Scientist: The target is prefoldin subunit beta: MSGELPPQVQNQLAQLQQLQQQAQALVAQKSQIELLKKEAEAAIKELDKSPDDVVVYKNVGELMLRSDKATLMTELKERVDLLDLRLKTVAKQEERIQSRFNQLQDQLRQSLGQMPPRGG

The starting nanobody, numbered sequentially along its chain, is: EVQLVESGGGLVQPGGSLTLSCAASGSSPRPEVMAWYRQAPGKKRELVAGIDRGGDPDYMDSVKGRFTISRDNAKNSVYLQMNSLRAEDTAVYYCAAVNDEDRGFFDYWGQGTLVTVSS

This is the structural model for those sequences.
Amino acid sequence: MSGELPPQVQNQLAQLQQLQQQAQALVAQKSQIELLKKEAEAAIKELDKSPDDVVVYKNVGELMLRSDKATLMTELKERVDLLDLRLKTVAKQEERIQSRFNQLQDQLRQSLGQMPPRGG
Amino acid sequence: EVQLVESGGGLVQPGGSLTLSCAASGSSPRPEVMAWYRQAPGKKRELVAGIDRGGDPDYMDSVKGRFTISRDNAKNSVYLQMNSLRAEDTAVYYCAAVNDEDRGFFDYWGQGTLVTVSS
Repeated sequence: MSGELPPQVQNQLAQLQQLQQQAQALVAQKSQIELLKKEAEAAIKELDKSPDDVVVYKNVGELMLRSDKATLMTELKERVDLLDLRLKTVAKQEERIQSRFNQLQDQLRQSLGQMPPRGG
Repeated sequence: EVQLVESGGGLVQPGGSLTLSCAASGSSPRPEVMAWYRQAPGKKRELVAGIDRGGDPDYMDSVKGRFTISRDNAKNSVYLQMNSLRAEDTAVYYCAAVNDEDRGFFDYWGQGTLVTVSS
């Protein structure tokens, strides 16, 4: 029942809800990227323990292709690089959403403080 | 399919500056993440800087404060401004890109542009 509120206040509330939804999506994205990074790091650890001439395979779609330790190690490290870049991007987006959320809360607080008090 | 073409490499004195460019072309040439890697002779290829579609940059510690990555989404291009160059910055610089972040790998690599920092 927000029909009694000024249109500016209604818009501010809608924007806050939208920011909350964006924040929830970022949490989900961050969790997925962190899982992929942990999996790549675990693979690097296991591969690092292996002999230099170990026979290894990698999945490319439905195919299992032969590779070697040096090539796969390079590819896994580049994958961690990409996942780290994505995590830093998510962190910056979280900061922007938090800053915008705080700004909007202040504006809403100001808009509500300017509304006349109820008489009697 | 995306093609990446680097340019701007060359010979520069220590303390000098260079700007590298990388243009993405082909079908759907709007990469989510673009990055610069470098490979010095006898060394492994290493990440230098990355930038997402929103223009959020990130750098390796060894280049922070000296290098600036930027991107022009209208031209599908990424740039690396390299200042205060040192001999250890001598390398072939490669542009890399990911069109779909869900793939989890850099899908596209350029052929590289040589930067030589020497007296």

Colleague: The structures and binding effects here are model predictions, so experiments might show something different.

Scientist: What comes of the binder changes V33L in CDR1 and R53T in CDR2?

Colleague: Predicted binding is about the same, so the start remains the parent sequence. The longer leucine trades the target's L82 for L85, one hydrophobic partner for another. Binder position 53 has no lasting contact either way.

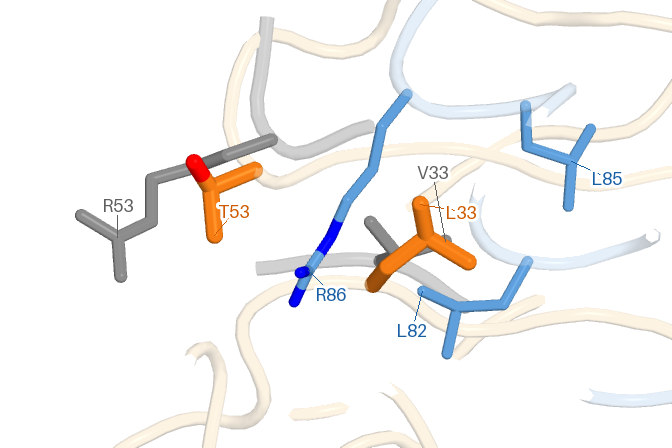
V33L and R53T, with old side chains gray, new ones orange, and target L82, L85 and R86 blue. Throughout, dashed lines are the polar contacts of just the one model drawn; a bond that most other predictions lack is treated as absent in the text.

Scientist: And F105W with F106N, in CDR3?

Colleague: The calculation strongly disfavors them. The two phenylalanines lie against target R79 and L82 respectively, and the variant cannot be placed reliably. Polar asparagine may be a poor partner for leucine, though the bulkier tryptophan could also matter.

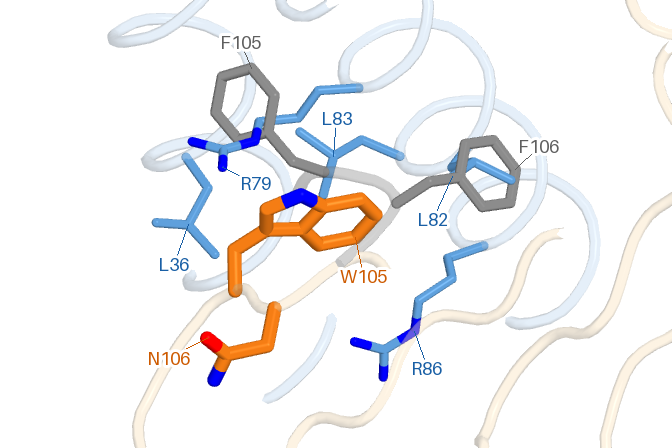
F105W and F106N near target R79 and L82, with the old binder overlaid on the new pose.

Scientist: What about E32D and V33L in CDR1, with R103G in CDR3?

Colleague: This step is predicted to strengthen binding and becomes the parent sequence. Where E32 has no steady partner, the shorter D32 forms a salt bridge with target R86. L33 again meets target L85, and position 103 goes from grazing target R79 to grazing L82 and R86. The bridge plausibly helps, but its effect is not isolated.

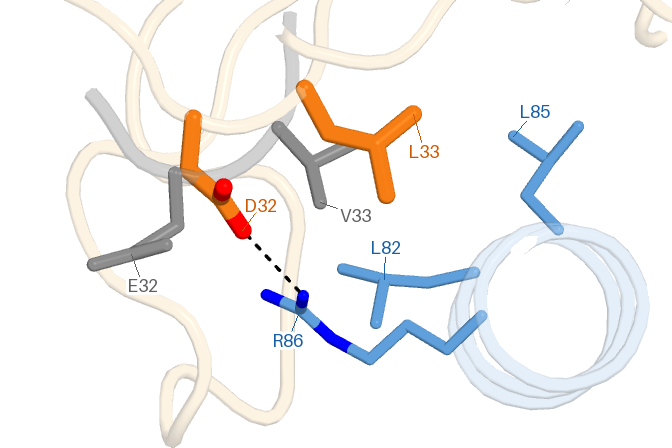
V33L and E32D beside target L82, L85 and R86.

Scientist: How do E101A and F106K in CDR3 fare?

Colleague: That variant is much less likely to bind, by the model, and its position is uncertain. In the parent sequence, E101 has a backbone hydrogen bond with target R86, and F106 covers target L82. Lysine probably suits neither that leucine nor the nearby arginines.

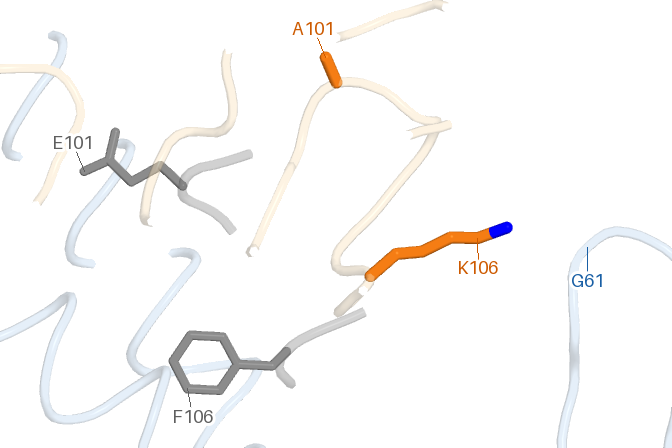
F106K and E101A with target G61, the old binder overlaid on the new pose.

Scientist: Suppose R53T comes with E101P and F106T?

Colleague: Binding is predicted to weaken sharply, with no dependable arrangement. R53 has no steady contact to lose. Proline may distort the backbone that bonds to target R86, while threonine offers target L82 less hydrophobic surface.

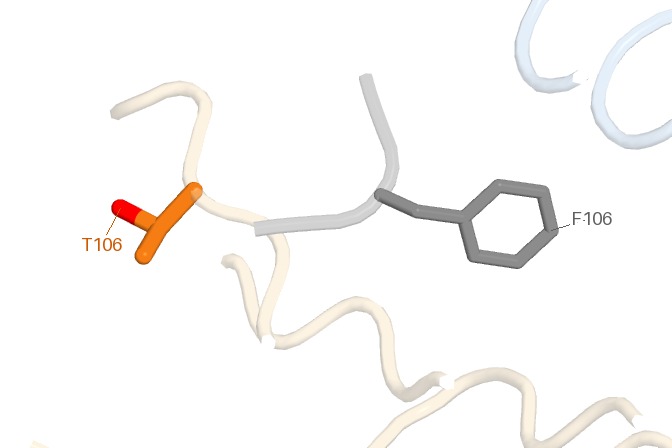
F106T, with the old binder overlaid on the new pose.

Scientist: What of D58W in CDR2 and G104D in CDR3?

Colleague: They are heavily disfavored by the calculation, which finds no convincing fit. D58 normally rests against target L85 and K88, pairing with the lysine's charge as tryptophan cannot. G104 has a backbone hydrogen bond with target R79, and either change could be responsible.

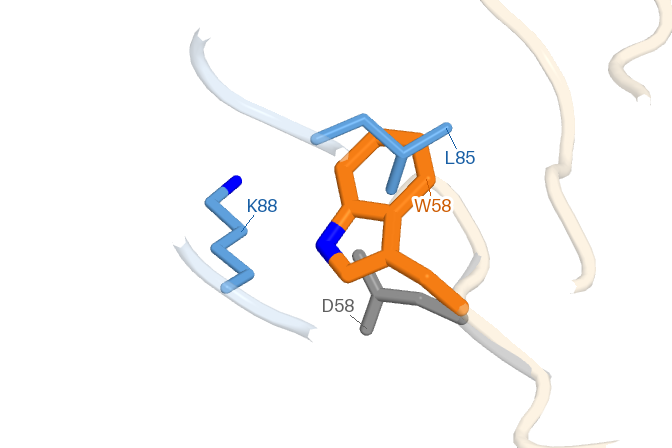
D58W near target L85 and K88, with the old binder superimposed on the new pose.

Scientist: And D100Y with F106M, both in CDR3?

Colleague: The model makes binding far less likely and leaves the placement unresolved. Tyrosine might disturb D100's backbone hydrogen bond with target R86, and flexible methionine may not replace a flat ring against target L82.

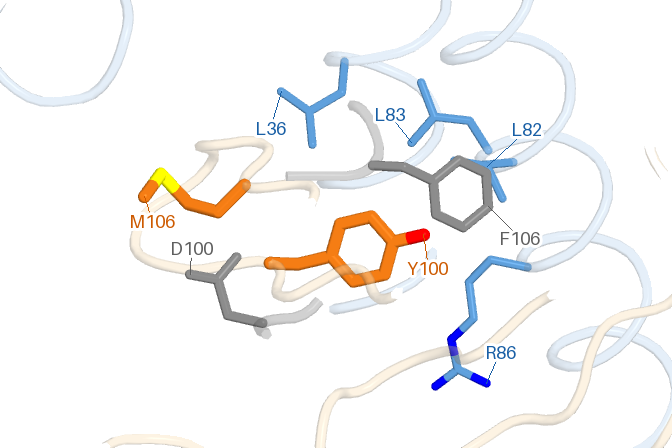
D100Y and F106M near target L82 and R86, with the old binder overlaid on the new pose.

Scientist: How about D56Q in CDR2 with F106I?

Colleague: These are predicted to weaken binding. Position 56 exchanges a salt bridge to target K92 for contact with T89 and a hydrogen bond to Q93. I106 meets target E78 instead of L82. The binder shifts and loses D32's bridge to target R86, so lost charge pairing may contribute.

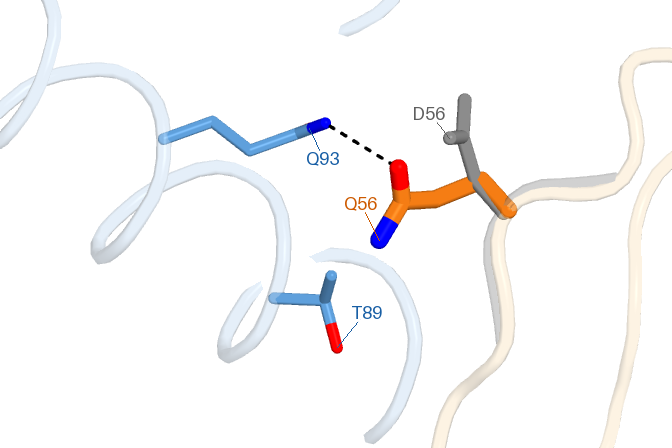
D56Q near target T89 and Q93, with the old binder superimposed on the new pose.

Scientist: What happens with D32N and E101A?

Colleague: The calculation disfavors them by a wide margin, giving no trustworthy structure. Both original residues engage target R86, D32 by charge and E101 by a backbone hydrogen bond. Removing two acids near that arginine may be too costly.

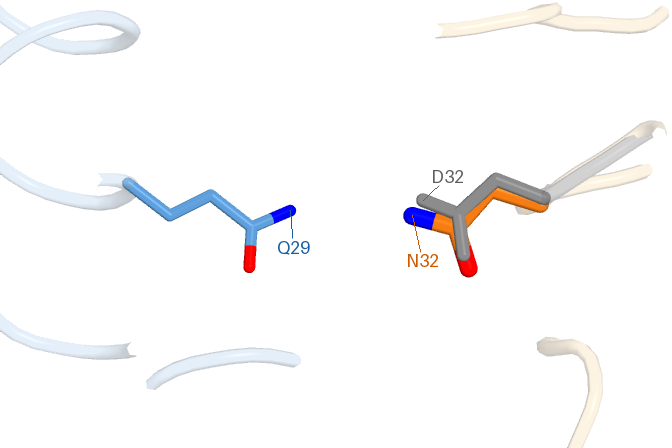
D32N near target Q29, with the old binder overlaid on the new pose.

Scientist: And the aromatic changes L33Y, E101Y and G104W?

Colleague: Predicted binding hardly moves, so the parent sequence stays. Y33 leaves target L85 for L82 and R86, while W104 keeps the backbone bond to target R79 and nestles against it, L36 and L83. Y101 only brushes target Q32. The binder shifts, and the added packing may offset the bonds that positions 32 and 101 lose with target R86.

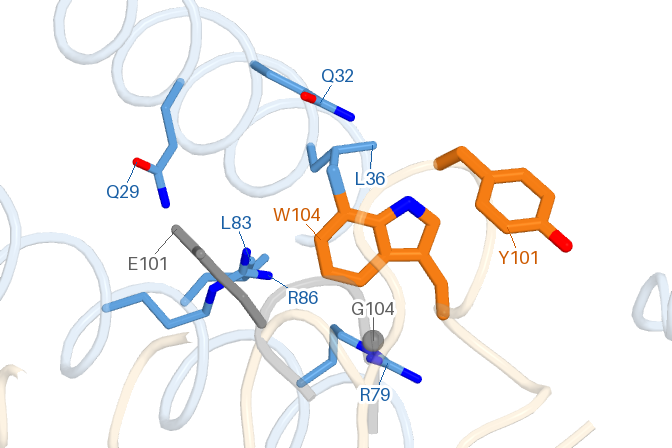
G104W and E101Y among target Q32, L36, R79 and L83.

Scientist: What if L33Y comes with G50V in CDR2 and V98M in CDR3?

Colleague: Much weaker binding is predicted, without a reliable fit. L33 and V98 sit against target L85 and L82 respectively, and G50 just reaches L85. Enlarging all three may overcrowd this patch.

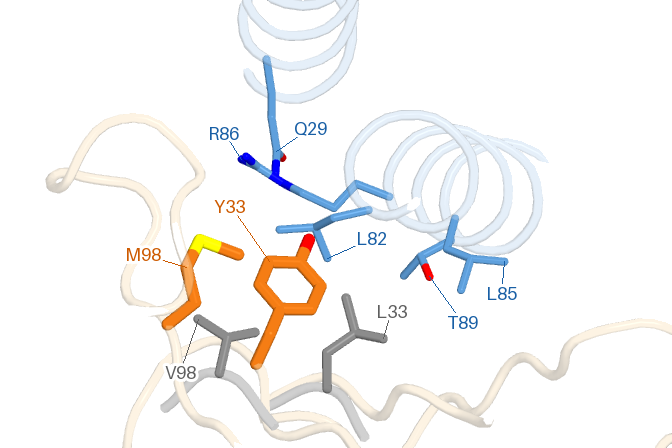
L33Y and V98M near target L82, L85 and R86.

Scientist: What do G103I and F105Q do in CDR3?

Colleague: The calculation is about indifferent, and neither is kept. I103 skims target L36 and L83, and Q105 replaces the ring's packing against target E75 and R79 with glancing contacts. L33 gains contact with target L82, perhaps compensating.

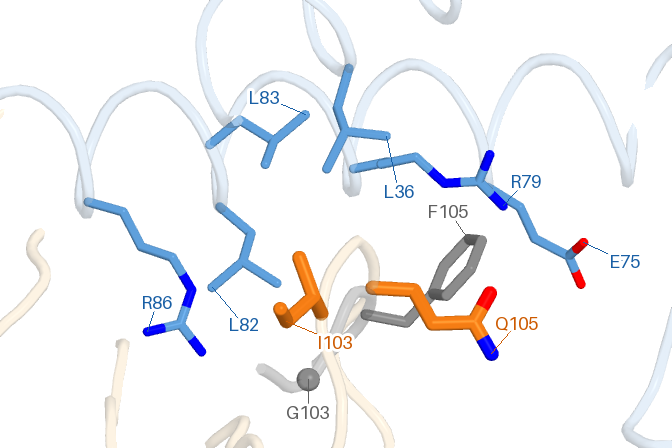
F105Q and G103I near target L36, E75, R79 and L83.

Scientist: How about D58E with G104R?

Colleague: This pair is favored by the calculation and enters the parent sequence. The longer E58 still lies against target L85 and K88, but its salt bridge moves from K88 to K92. R104 loses the backbone bond to target R79. As the binder shifts, framework Y37 meets target L82, and D32 touches target R86 without a salt bridge. Glutamate's reach may help, though the two changes cannot be separated.

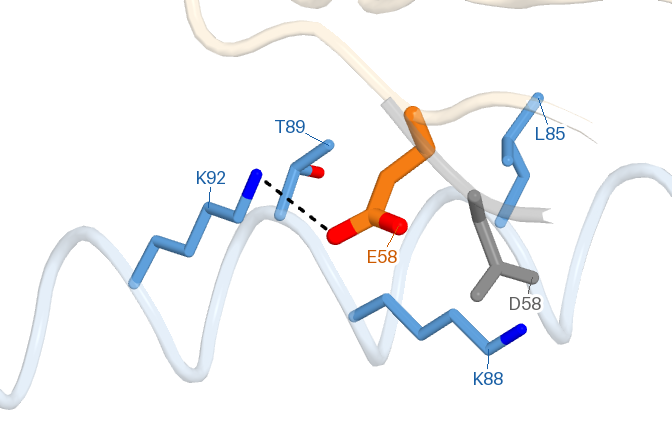
D58E beside target L85, K88 and K92.

Scientist: And D32N with P57A, the latter in CDR2?

Colleague: By the model, binding becomes more likely, and both are carried forward. N32 still leans on target R86, and A57 keeps the backbone hydrogen bond to target K92, so the contacts do not explain the gain. Unlike the earlier D32N, this one has no salt bridge to break.

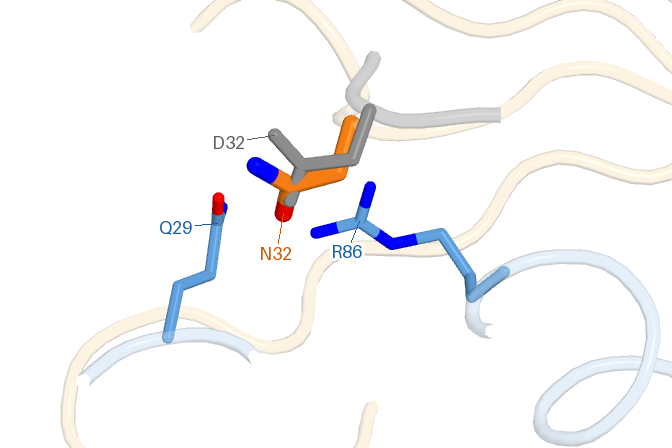
D32N beside target Q29 and R86.

Scientist: What follows from D102G and D107I in CDR3?

Colleague: There is little predicted difference, so the parent sequence stands. Position 102 stays unengaged, while I107 settles against target R79 and L82, where aspartate only grazes L82. Losses elsewhere, including D52's hydrogen bond to target T89, may cancel that gain.

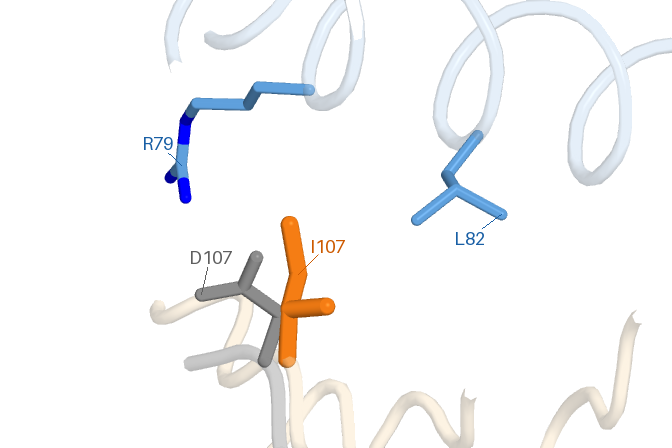
D107I beside target R79 and L82.

Scientist: And N32D, R53T and F106D?

Colleague: The variant is about as likely to bind, by the model, and is not adopted. D32 only brushes target Q29 and R86, and position 53 stays free. F106 no longer has a steady contact in this parent sequence, which probably explains why replacing it is now tolerated.

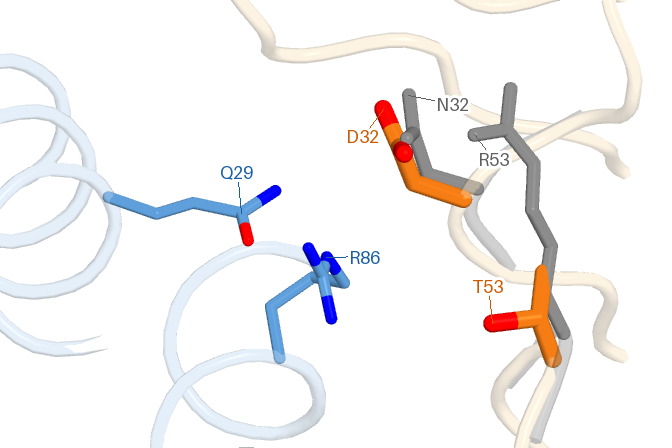
N32D and R53T with target Q29 and R86.

Scientist: What about P31F in CDR1, with R53T and D102G?

Colleague: They are predicted to weaken binding slightly. None holds a steady target contact before or after, so the effect may be indirect: binder Y37 and D52 lose their hydrogen bonds to target E78 and T89.

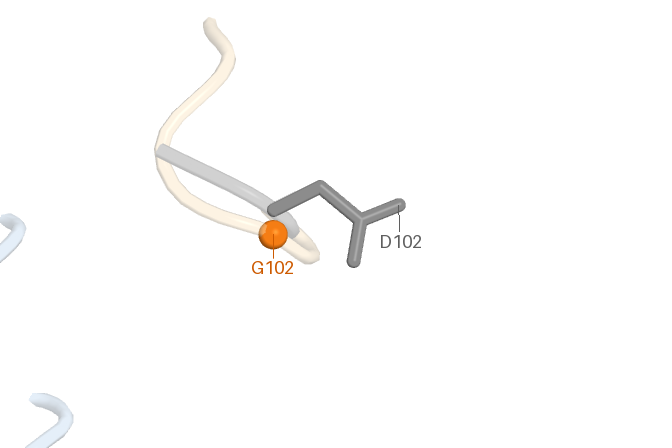
A close-up of D102G.

Scientist: Which design is best overall?

Colleague: The one carrying E32N, V33L, P57A, D58E, R103G and G104R is strongly favored over the start, with moderate confidence in its predicted interface: EVQLVESGGGLVQPGGSLTLSCAASGSSPRPNLMAWYRQAPGKKRELVAGIDRGGDAEYMDSVKGRFTISRDNAKNSVYLQMNSLRAEDTAVYYCAAVNDEDGRFFDYWGQGTLVTVSS

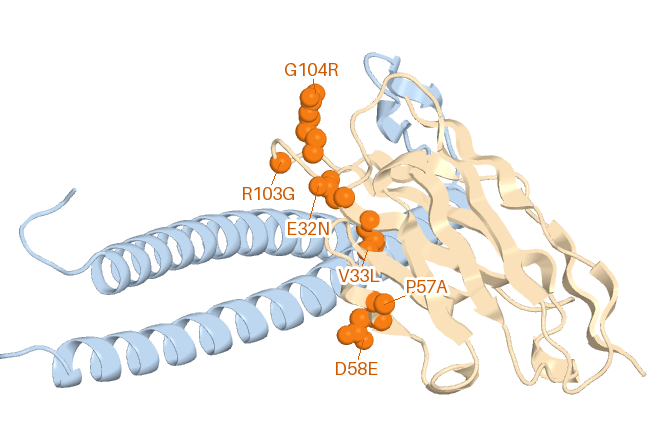
The final complex, with the target pale blue, the binder pale orange, and side chains that differ from the start as orange spheres.

Scientist: So what does this target want from a binder?

Colleague: The predictions favor hydrophobic cover for the target's helical L82 and L85, supplied by binder L33, Y37, L47, V98 and F105. Around that patch they favor complementary charges: binder D56, E58 and D100 pair with target R96, K92 and R86, and binder R45 with target E78. Binder D52 adds a hydrogen bond to target T89, and a small polar residue suits position 32.

They disfavor combinations that put a bulky ring at binder position 58, enlarge 33, 50 and 98 together, or replace F106 while it covers target L82. Since every step combines changes, these are inferences, and a position's needs can differ once the binder shifts.